# Mutating an antibody Fv against a Bordetella protein

The target is a carboxypeptidase regulatory-like domain-containing protein from an unclassified Bordetella.

Target sequence, possibly a single domain: MKKPSGRMAGTVAAMALAVAGFMTTAYAQTDGLPTIYSRGQISYTSGGVGQDEEQAFEREAPNWPLALQFSGVGGEFIADVHVSIIKRDGTKVLEAVSQGPFMLVKLPPGAYTLHVAYKHQEQQKNVNISGHASAAFRWNVQ

Starting Fv, with heavy and light chains each numbered sequentially: VH: QVQLVQSGAEVKKPGASVKVSCKASGYDFISFKFNWVRQAPGQGLEWIGWINALNGRTKYNEKFKGRVTMTRDTSISTAYMELSRLRSDDTAVYYCATRYVLGPGELRYWGQGTLVTVSS VL: DIQMTQSPSSLSASVGDRVTITCKASQNIRNYLAWFQQKPGKAPKALIYSASRLQSGVPSRFSGSGSGTDFTLTISSLQPEDFATYYCQQNYNLSYTFGQGTKLEIK

Predicted starting complex, target first:
Amino acid sequence: MKKPSGRMAGTVAAMALAVAGFMTTAYAQTDGLPTIYSRGQISYTSGGVGQDEEQAFEREAPNWPLALQFSGVGGEFIADVHVSIIKRDGTKVLEAVSQGPFMLVKLPPGAYTLHVAYKHQEQQKNVNISGHASAAFRWNVQ
Amino acid sequence: QVQLVQSGAEVKKPGASVKVSCKASGYDFISFKFNWVRQAPGQGLEWIGWINALNGRTKYNEKFKGRVTMTRDTSISTAYMELSRLRSDDTAVYYCATRYVLGPGELRYWGQGTLVTVSS
Amino acid sequence: DIQMTQSPSSLSASVGDRVTITCKASQNIRNYLAWFQQKPGKAPKALIYSASRLQSGVPSRFSGSGSGTDFTLTISSLQPEDFATYYCQQNYNLSYTFGQGTKLEIK
């Protein structure tokens, strides 16, 4: 459903869609980004499938605290990356599955460990977020 | 330390083509979008286009569309810009400059520039 | 196409002066505006990104402001090393359109 009237009053906060398992509200089509899922101070969106979404992720990424990119080592397309973001104290603040080569995450400043898995091949990186941080993850896909 | 090292100066005749290279080191090459920017003597900066090192997608300034081709070779971390049907007003310093695809700091890293002289 | 117009094209100022340079976009570009400094014979150097965010290693006397169509670069107290040409640059539509430049000369 495409409605440009994008007023915040369209909140569906009372219906937690259990299939999402994460959010009480979602904002679709924000500046060409796919659906943004939110819980408290944590939000994320993932995609980058097709030209329009790729451009939206590239434009908007610098305005997000954390930007993630997923690909094969030769630049191959990757989706379905399982992402967990964990604070220094061990608290898991996000668990999500990528819907394309990009994921943008809003979260408070601080130190985090990123755990990512593609087809059971796991990687991790530490990041410190004080304004904008980014990370790339590559897999051998052959 | 990210470094961009460009190929050396070129002298060309009108109608010829030139291919400038830009070798990147010190970071993950496929995380960059490589921009090409030129500056004619005594003139300002003019954006030519970019290539996304990840997927090879390009965007060209309309002024150069049909005469410019950008490519990259991920195995040697090098981006290329080829400009064809050269004219005397194509005489300029050609820069490569990178933006990390999802990062801040717009065109943060610049090559040293490559002077291309087109003379009859 | 998004056009970027700088003003002034050139100006003369003395060490210690406060200088402002403006940049106007032909359409709303939100905060997708950067400022560059270029000295003769050298590649441009990024100063400001996202309209107002200072690049790492750039002195705090440089600041940027504005959003939408009207943007300003300010140097609060000129130093001898600040005499250069300054460019604004938009990246809203993923095309990197530069302004025509502002040459800042010593008076």

All structures and outcomes here come from computed predictions, not from measurements.

## Light N31K

Once light N31K is in the sequence, affinity is predicted to be about unchanged. This CDR-L1 asparagine has no steady partner, whereas lysine reaches a target helix and forms a salt bridge with E60. Light S50 and R53 gain hydrogen bonds to target N63, but heavy N52 and N55 lose theirs to target E58 and E54, respectively. The gains and losses may cancel, and the starting design remains the current lead.

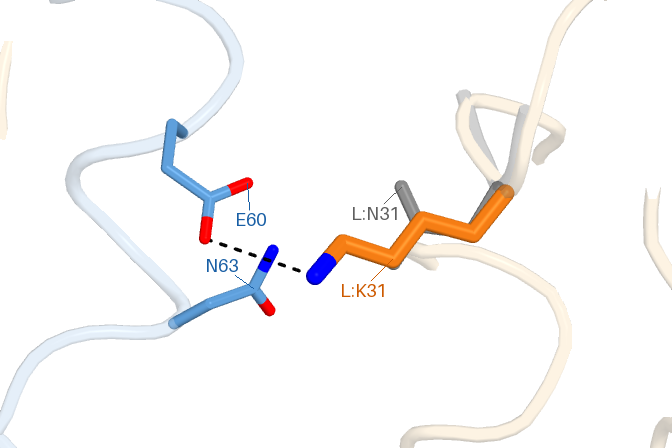
Light N31K near target E60 and N63, with the old binder overlaid on the new pose, the old side chain gray, the new one orange and target residues blue. Each close-up shows one of several predicted models, with close polar atoms joined by dashes; a bond that most other predictions lack is treated as absent in the text.

## Light R30K

In the predictions, light R30K appears to compromise binding. The CDR-L1 arginine pairs with target E60, despite lying near the like charge of target R59. Lysine keeps the positive charge but pairs with target D31 instead. This suggests that charge alone is insufficient, and that arginine's reach and broad guanidinium group suit the original partner.

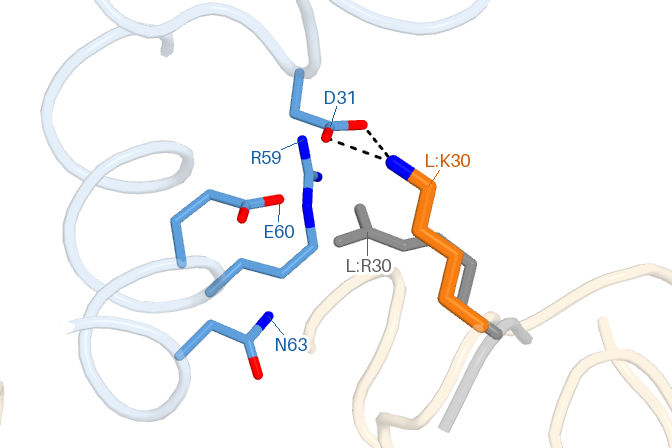
Light R30K with target D31, R59, E60 and N63.

## Light L94W

In the presence of light L94W, predicted binding appears diminished. Leucine in CDR-L3 rests against target Q55, and tryptophan extends that contact to target E58 and R59. The wider footprint does not explain the loss, although a rigid indole may fit awkwardly on this polar helix face.

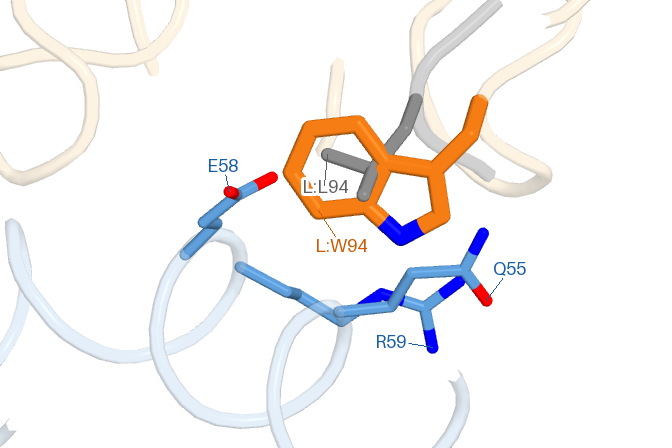
Light L94W beside target Q55, E58 and R59.

## Heavy N55R

For the heavy N55R variant, computed binding shows a loss relative to the current lead. The CDR-H2 asparagine hydrogen-bonds to target E54. Arginine could in principle pair with that carboxylate, but it lies against target F77, as heavy L54 now does too. The short amide seems better placed to reach the acid.

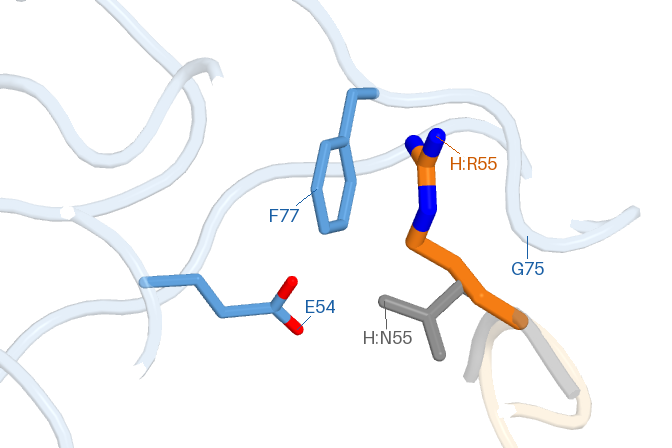
Heavy N55R with target E54, G75 and F77.

## Heavy S31T

Once heavy S31T is in place, affinity is expected to be lower. Serine in CDR-H1 forms a hydrogen bond with R138 on a target strand. Threonine retains a hydroxyl but loses the bond and only grazes target A136, while heavy L54 gains contact with target S71. The exchange seems unfavorable in this setting, though it does not show that the bond is indispensable.

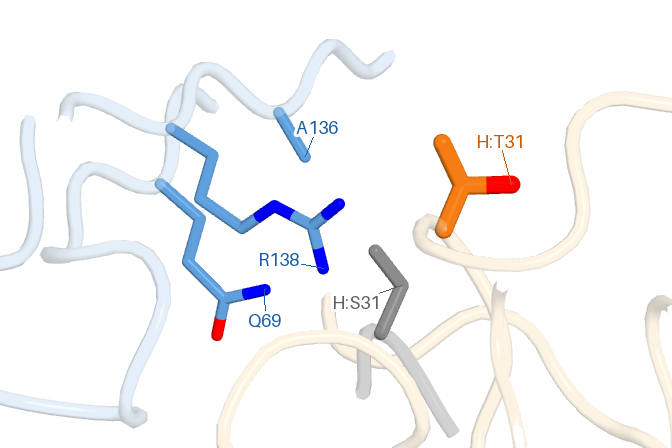
Heavy S31T near target Q69, A136 and R138.

## Light R30S

As modelled, light R30S appears to weaken binding. Serine removes the charge beside target R59, but gives up the salt bridge to target E60 and finds no steady replacement. Farther away, heavy D28 parts from target R138, and CDR-H2 loses hydrogen bonds to target E54 and E58. Together with the lysine variant, this suggests that the arginine's salt bridge is worth the nearby repulsion.

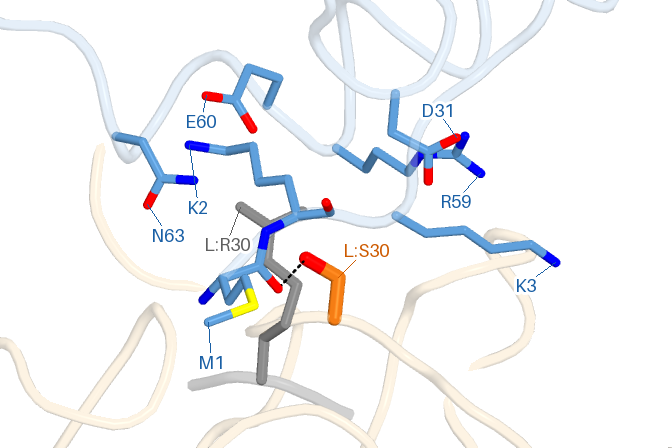
Light R30S with target residues including D31, R59, E60 and N63.

## Heavy I30L

In the presence of heavy I30L, predicted binding appears enhanced. Both isomers lean from CDR-H1 against target R138, so the contacts do not explain the gain. Moving the branch one carbon away from the backbone may let leucine settle more closely along the arginine. The variant becomes the current lead.

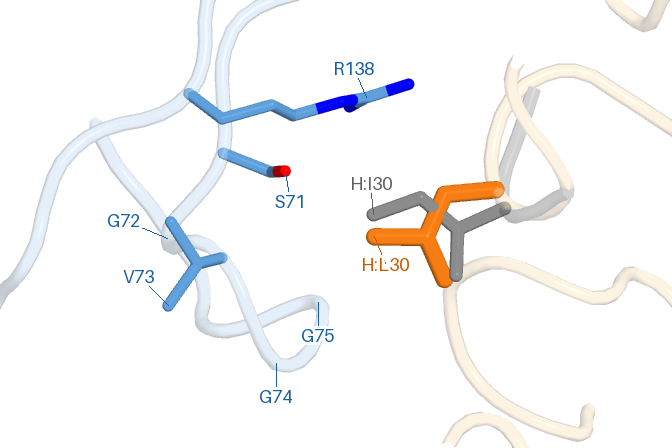
Heavy I30L with target R138 and the segment from S71 to G75.

## Heavy L30T and V101L

When binding is modelled for heavy L30T with heavy V101L, the result is a loss relative to the current lead. The shorter threonine only brushes target R138, and heavy S31 loses its hydrogen bond to that residue. In CDR-H3, leucine keeps valine's contact with target E58 but not with target F102. Either loss of nonpolar contact could be responsible, and neither mutation is kept.

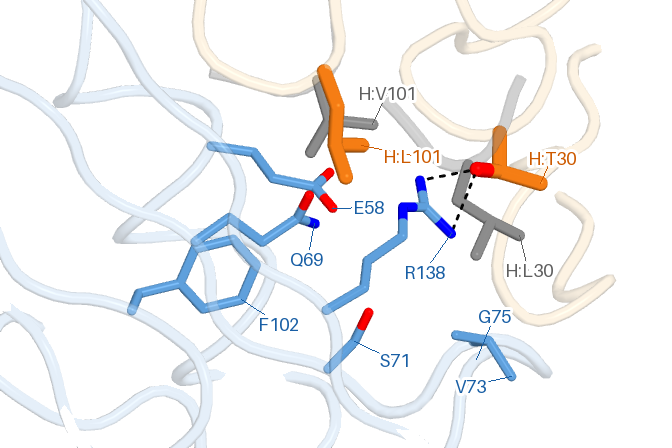
Heavy L30T and V101L with target residues including E58, F102 and R138.

## Light L94R

Once light L94R is introduced, predicted affinity stays about the same. In the current lead, this leucine touches target Q55 and R59. Arginine keeps only the glutamine contact and forms no salt bridge. The site seems to tolerate a flexible, charged chain without rewarding it, so leucine stays.

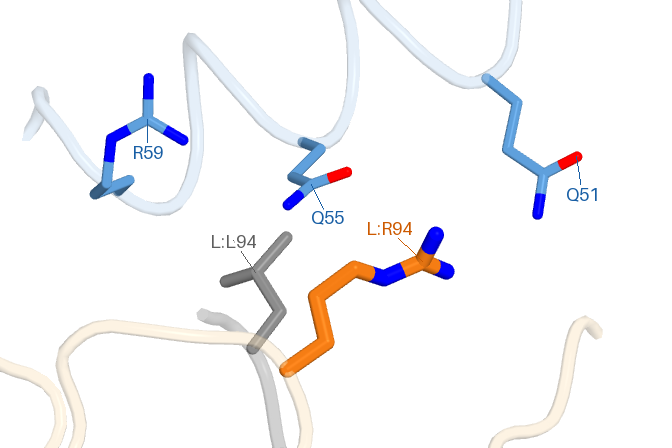
Light L94R beside target Q51, Q55 and R59.

## Heavy G103Y

By computation, heavy G103Y appears to compromise binding. The CDR-H3 glycine skims target P62 and H132, and tyrosine makes fuller contact with the histidine. Some contacts form elsewhere, but heavy V101 leaves target F102, and light Y32 loses its hydrogen bonds to target R59 and N63. Accommodating the ring, or losing glycine's backbone freedom, may shift the neighboring loops.

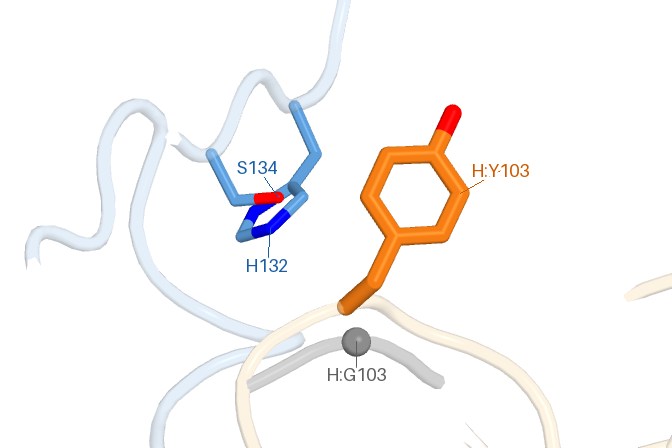
Heavy G103Y with target H132 and S134.

## Light Y32T

In the presence of light Y32T, predicted binding appears essentially unaffected. The CDR-L1 tyrosine lies against target R59 and hydrogen-bonds to its backbone and to target N63. The much shorter threonine makes no lasting contact. Those interactions apparently contribute little net benefit, perhaps because water can satisfy the same polar groups. The current lead keeps its tyrosine.

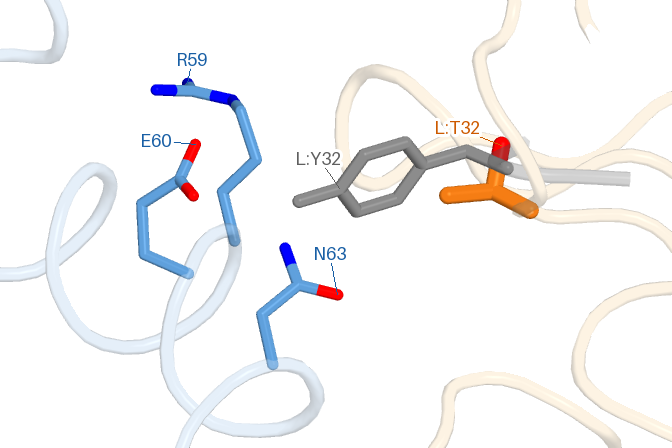
Light Y32T near target R59, E60 and N63.

## Heavy S31V and R99S

For the variant combining heavy S31V and heavy R99S, computed binding shows a gain over the current lead. Valine trades serine's hydrogen bond to target R138 for glancing contact with target Q69, A136 and R138. In CDR-H3, an arginine that scarcely reaches target E58 becomes a serine with no steady target partner.

Nearby, heavy L54 gains contact with target Q69 and F102, and heavy L102 gains target E58 while leaving L68. The pair may help these leucines seat themselves, but neither mutation can be credited alone. Both are carried forward.

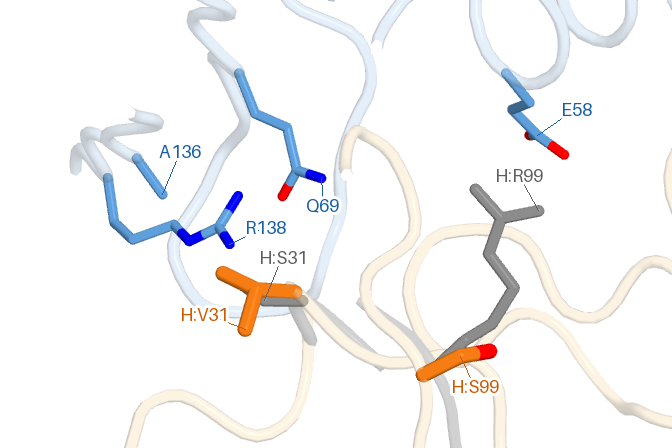
Heavy S31V and R99S with target E58, Q69, A136 and R138.

## Heavy L30D and R57Y

Once heavy L30D and heavy R57Y are in the sequence, affinity is predicted to be lower. Aspartate replaces leucine's packing against target R138 with a salt bridge, but heavy D28 switches from that arginine to target K125. In CDR-H2, tyrosine gives up arginine's contact with target Q51 and its salt bridge to target E54, which it only grazes. The variant thus seems to reassign one ion pair while sacrificing another, though the separate effects are unresolved. Neither mutation is retained.

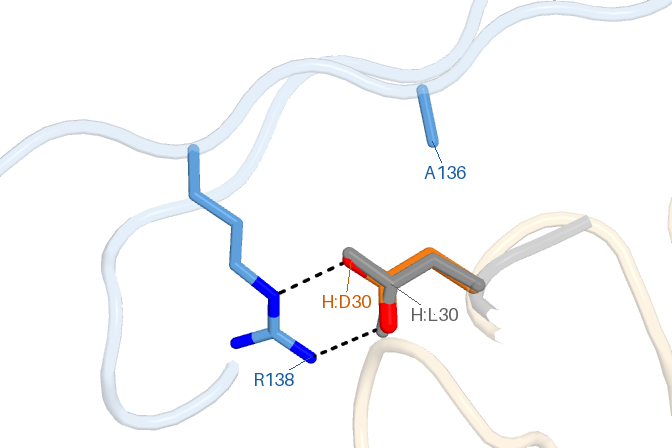
Heavy L30D near target A136 and R138, with the old binder overlaid on the new pose.

## Heavy L54M

In the predictions, heavy L54M appears to boost binding. The CDR-H2 leucine touches Q69 and F102 on the target's strands. Methionine keeps these partners and also reaches target S71, G75 and P101. Heavy L30 adds a backbone hydrogen bond to target Q69, and heavy T74, in the framework, bonds to the backbone of target G74.

The longer, unbranched side chain probably follows this uneven surface of strands and loops more closely. The variant becomes the current lead.

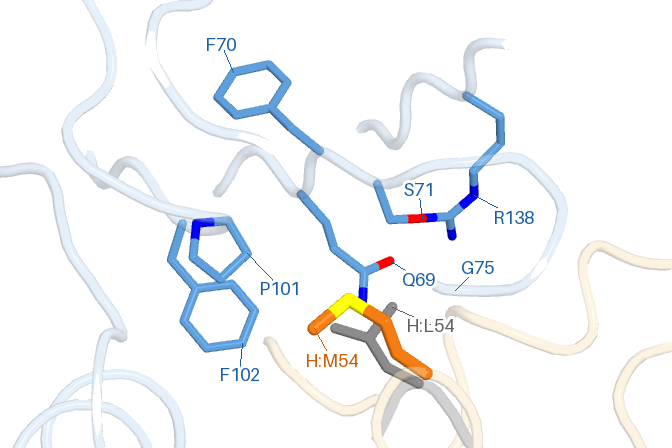
Heavy L54M with target residues including Q69, S71, G75, P101 and F102.

## Heavy M54N

In the presence of heavy M54N, predicted binding appears greatly diminished. Asparagine hydrogen-bonds to target Q69 and S71 but no longer covers target G75, P101 or F102. The salt bridge from heavy D28 to target R138 and the hydrogen bond from heavy N52 to target E54 also disappear. New polar bonds, which must compete with water, seem a poor substitute for nonpolar burial here. Methionine stays.

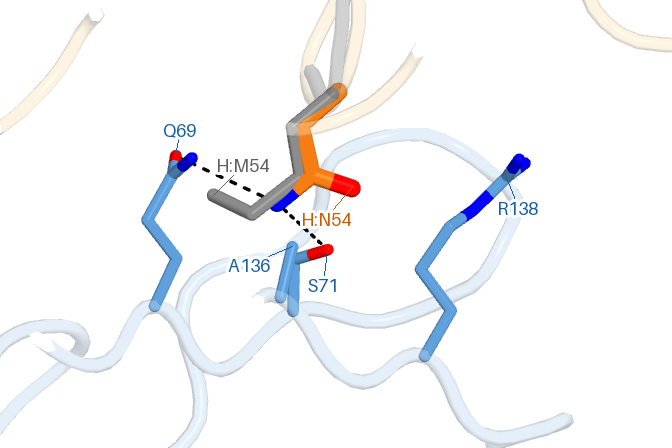
Heavy M54N near target Q69, S71, A136 and R138, with the old binder overlaid on the new pose.

## Heavy L102V

When binding is modelled for heavy L102V, the result is approximate parity with the current lead. Both side chains extend from CDR-H3 into a hydrophobic patch of target F57, A61, A67 and F102. Valine touches target E58 in place of Q69, and the backbone hydrogen bond moves from target H132 to S134. Preserved contact with the patch probably accounts for the tolerance, and leucine is retained.

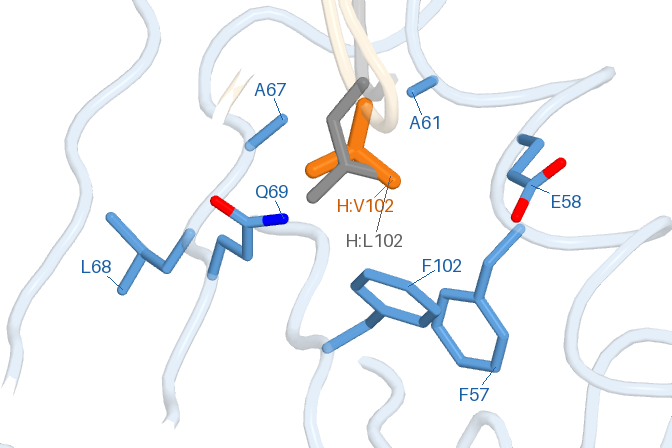
Heavy L102V with target residues including F57, A61, A67 and F102.

## The design with heavy I30L, S31V, L54M and R99S

The best design overall carries these four heavy-chain mutations and an unchanged light chain. Its predicted binding is far better than that of the starting design, and its interface is modelled with confidence.

Final sequence: VH: QVQLVQSGAEVKKPGASVKVSCKASGYDFLVFKFNWVRQAPGQGLEWIGWINAMNGRTKYNEKFKGRVTMTRDTSISTAYMELSRLRSDDTAVYYCATSYVLGPGELRYWGQGTLVTVSS VL: DIQMTQSPSSLSASVGDRVTITCKASQNIRNYLAWFQQKPGKAPKALIYSASRLQSGVPSRFSGSGSGTDFTLTISSLQPEDFATYYCQQNYNLSYTFGQGTKLEIK

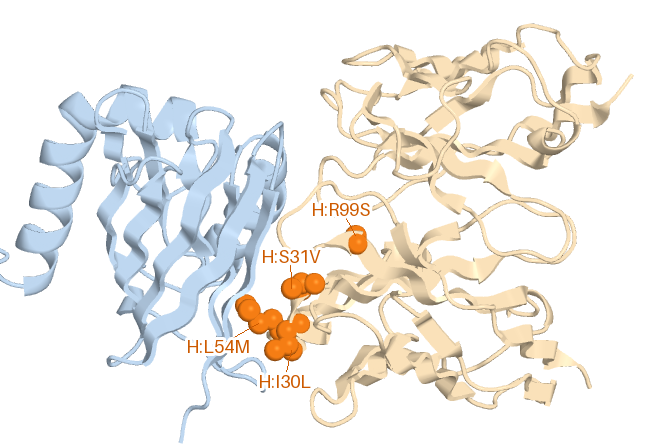
The whole final complex, with the target pale blue, the binder pale orange and side chains that differ from the start as orange spheres.

## What the predictions favor

The predictions favor aliphatic side chains at the center of the interface. Methionine is the best of those tried at heavy 54, spanning target Q69, S71, G75, P101 and F102. Heavy V101 also meets target F102, while either leucine or valine at heavy 102 covers the patch around target F57, A61 and A67. Leucine is preferred at heavy 30, against target R138. Valine at heavy 31 and serine at heavy 99 are supported only as a pair.

Around this center, the favored design matches charges: heavy D28 with target R138, heavy K33 with target E58, heavy R57 with target E54, and light R30 with target E60. The short amides of heavy N52 and N55 add hydrogen bonds to the target's helical glutamates. Light 31 and 32 appear more permissive.

The predictions disfavor a short polar residue at heavy 54 most strongly. They also argue against bulky aromatics at light 94 or heavy 103, arginine at heavy 55, threonine alone at heavy 31, and lysine or serine at light 30. Added contacts do not reliably help on this target, and the better prospect is a closer nonpolar fit that leaves the surrounding salt bridges intact.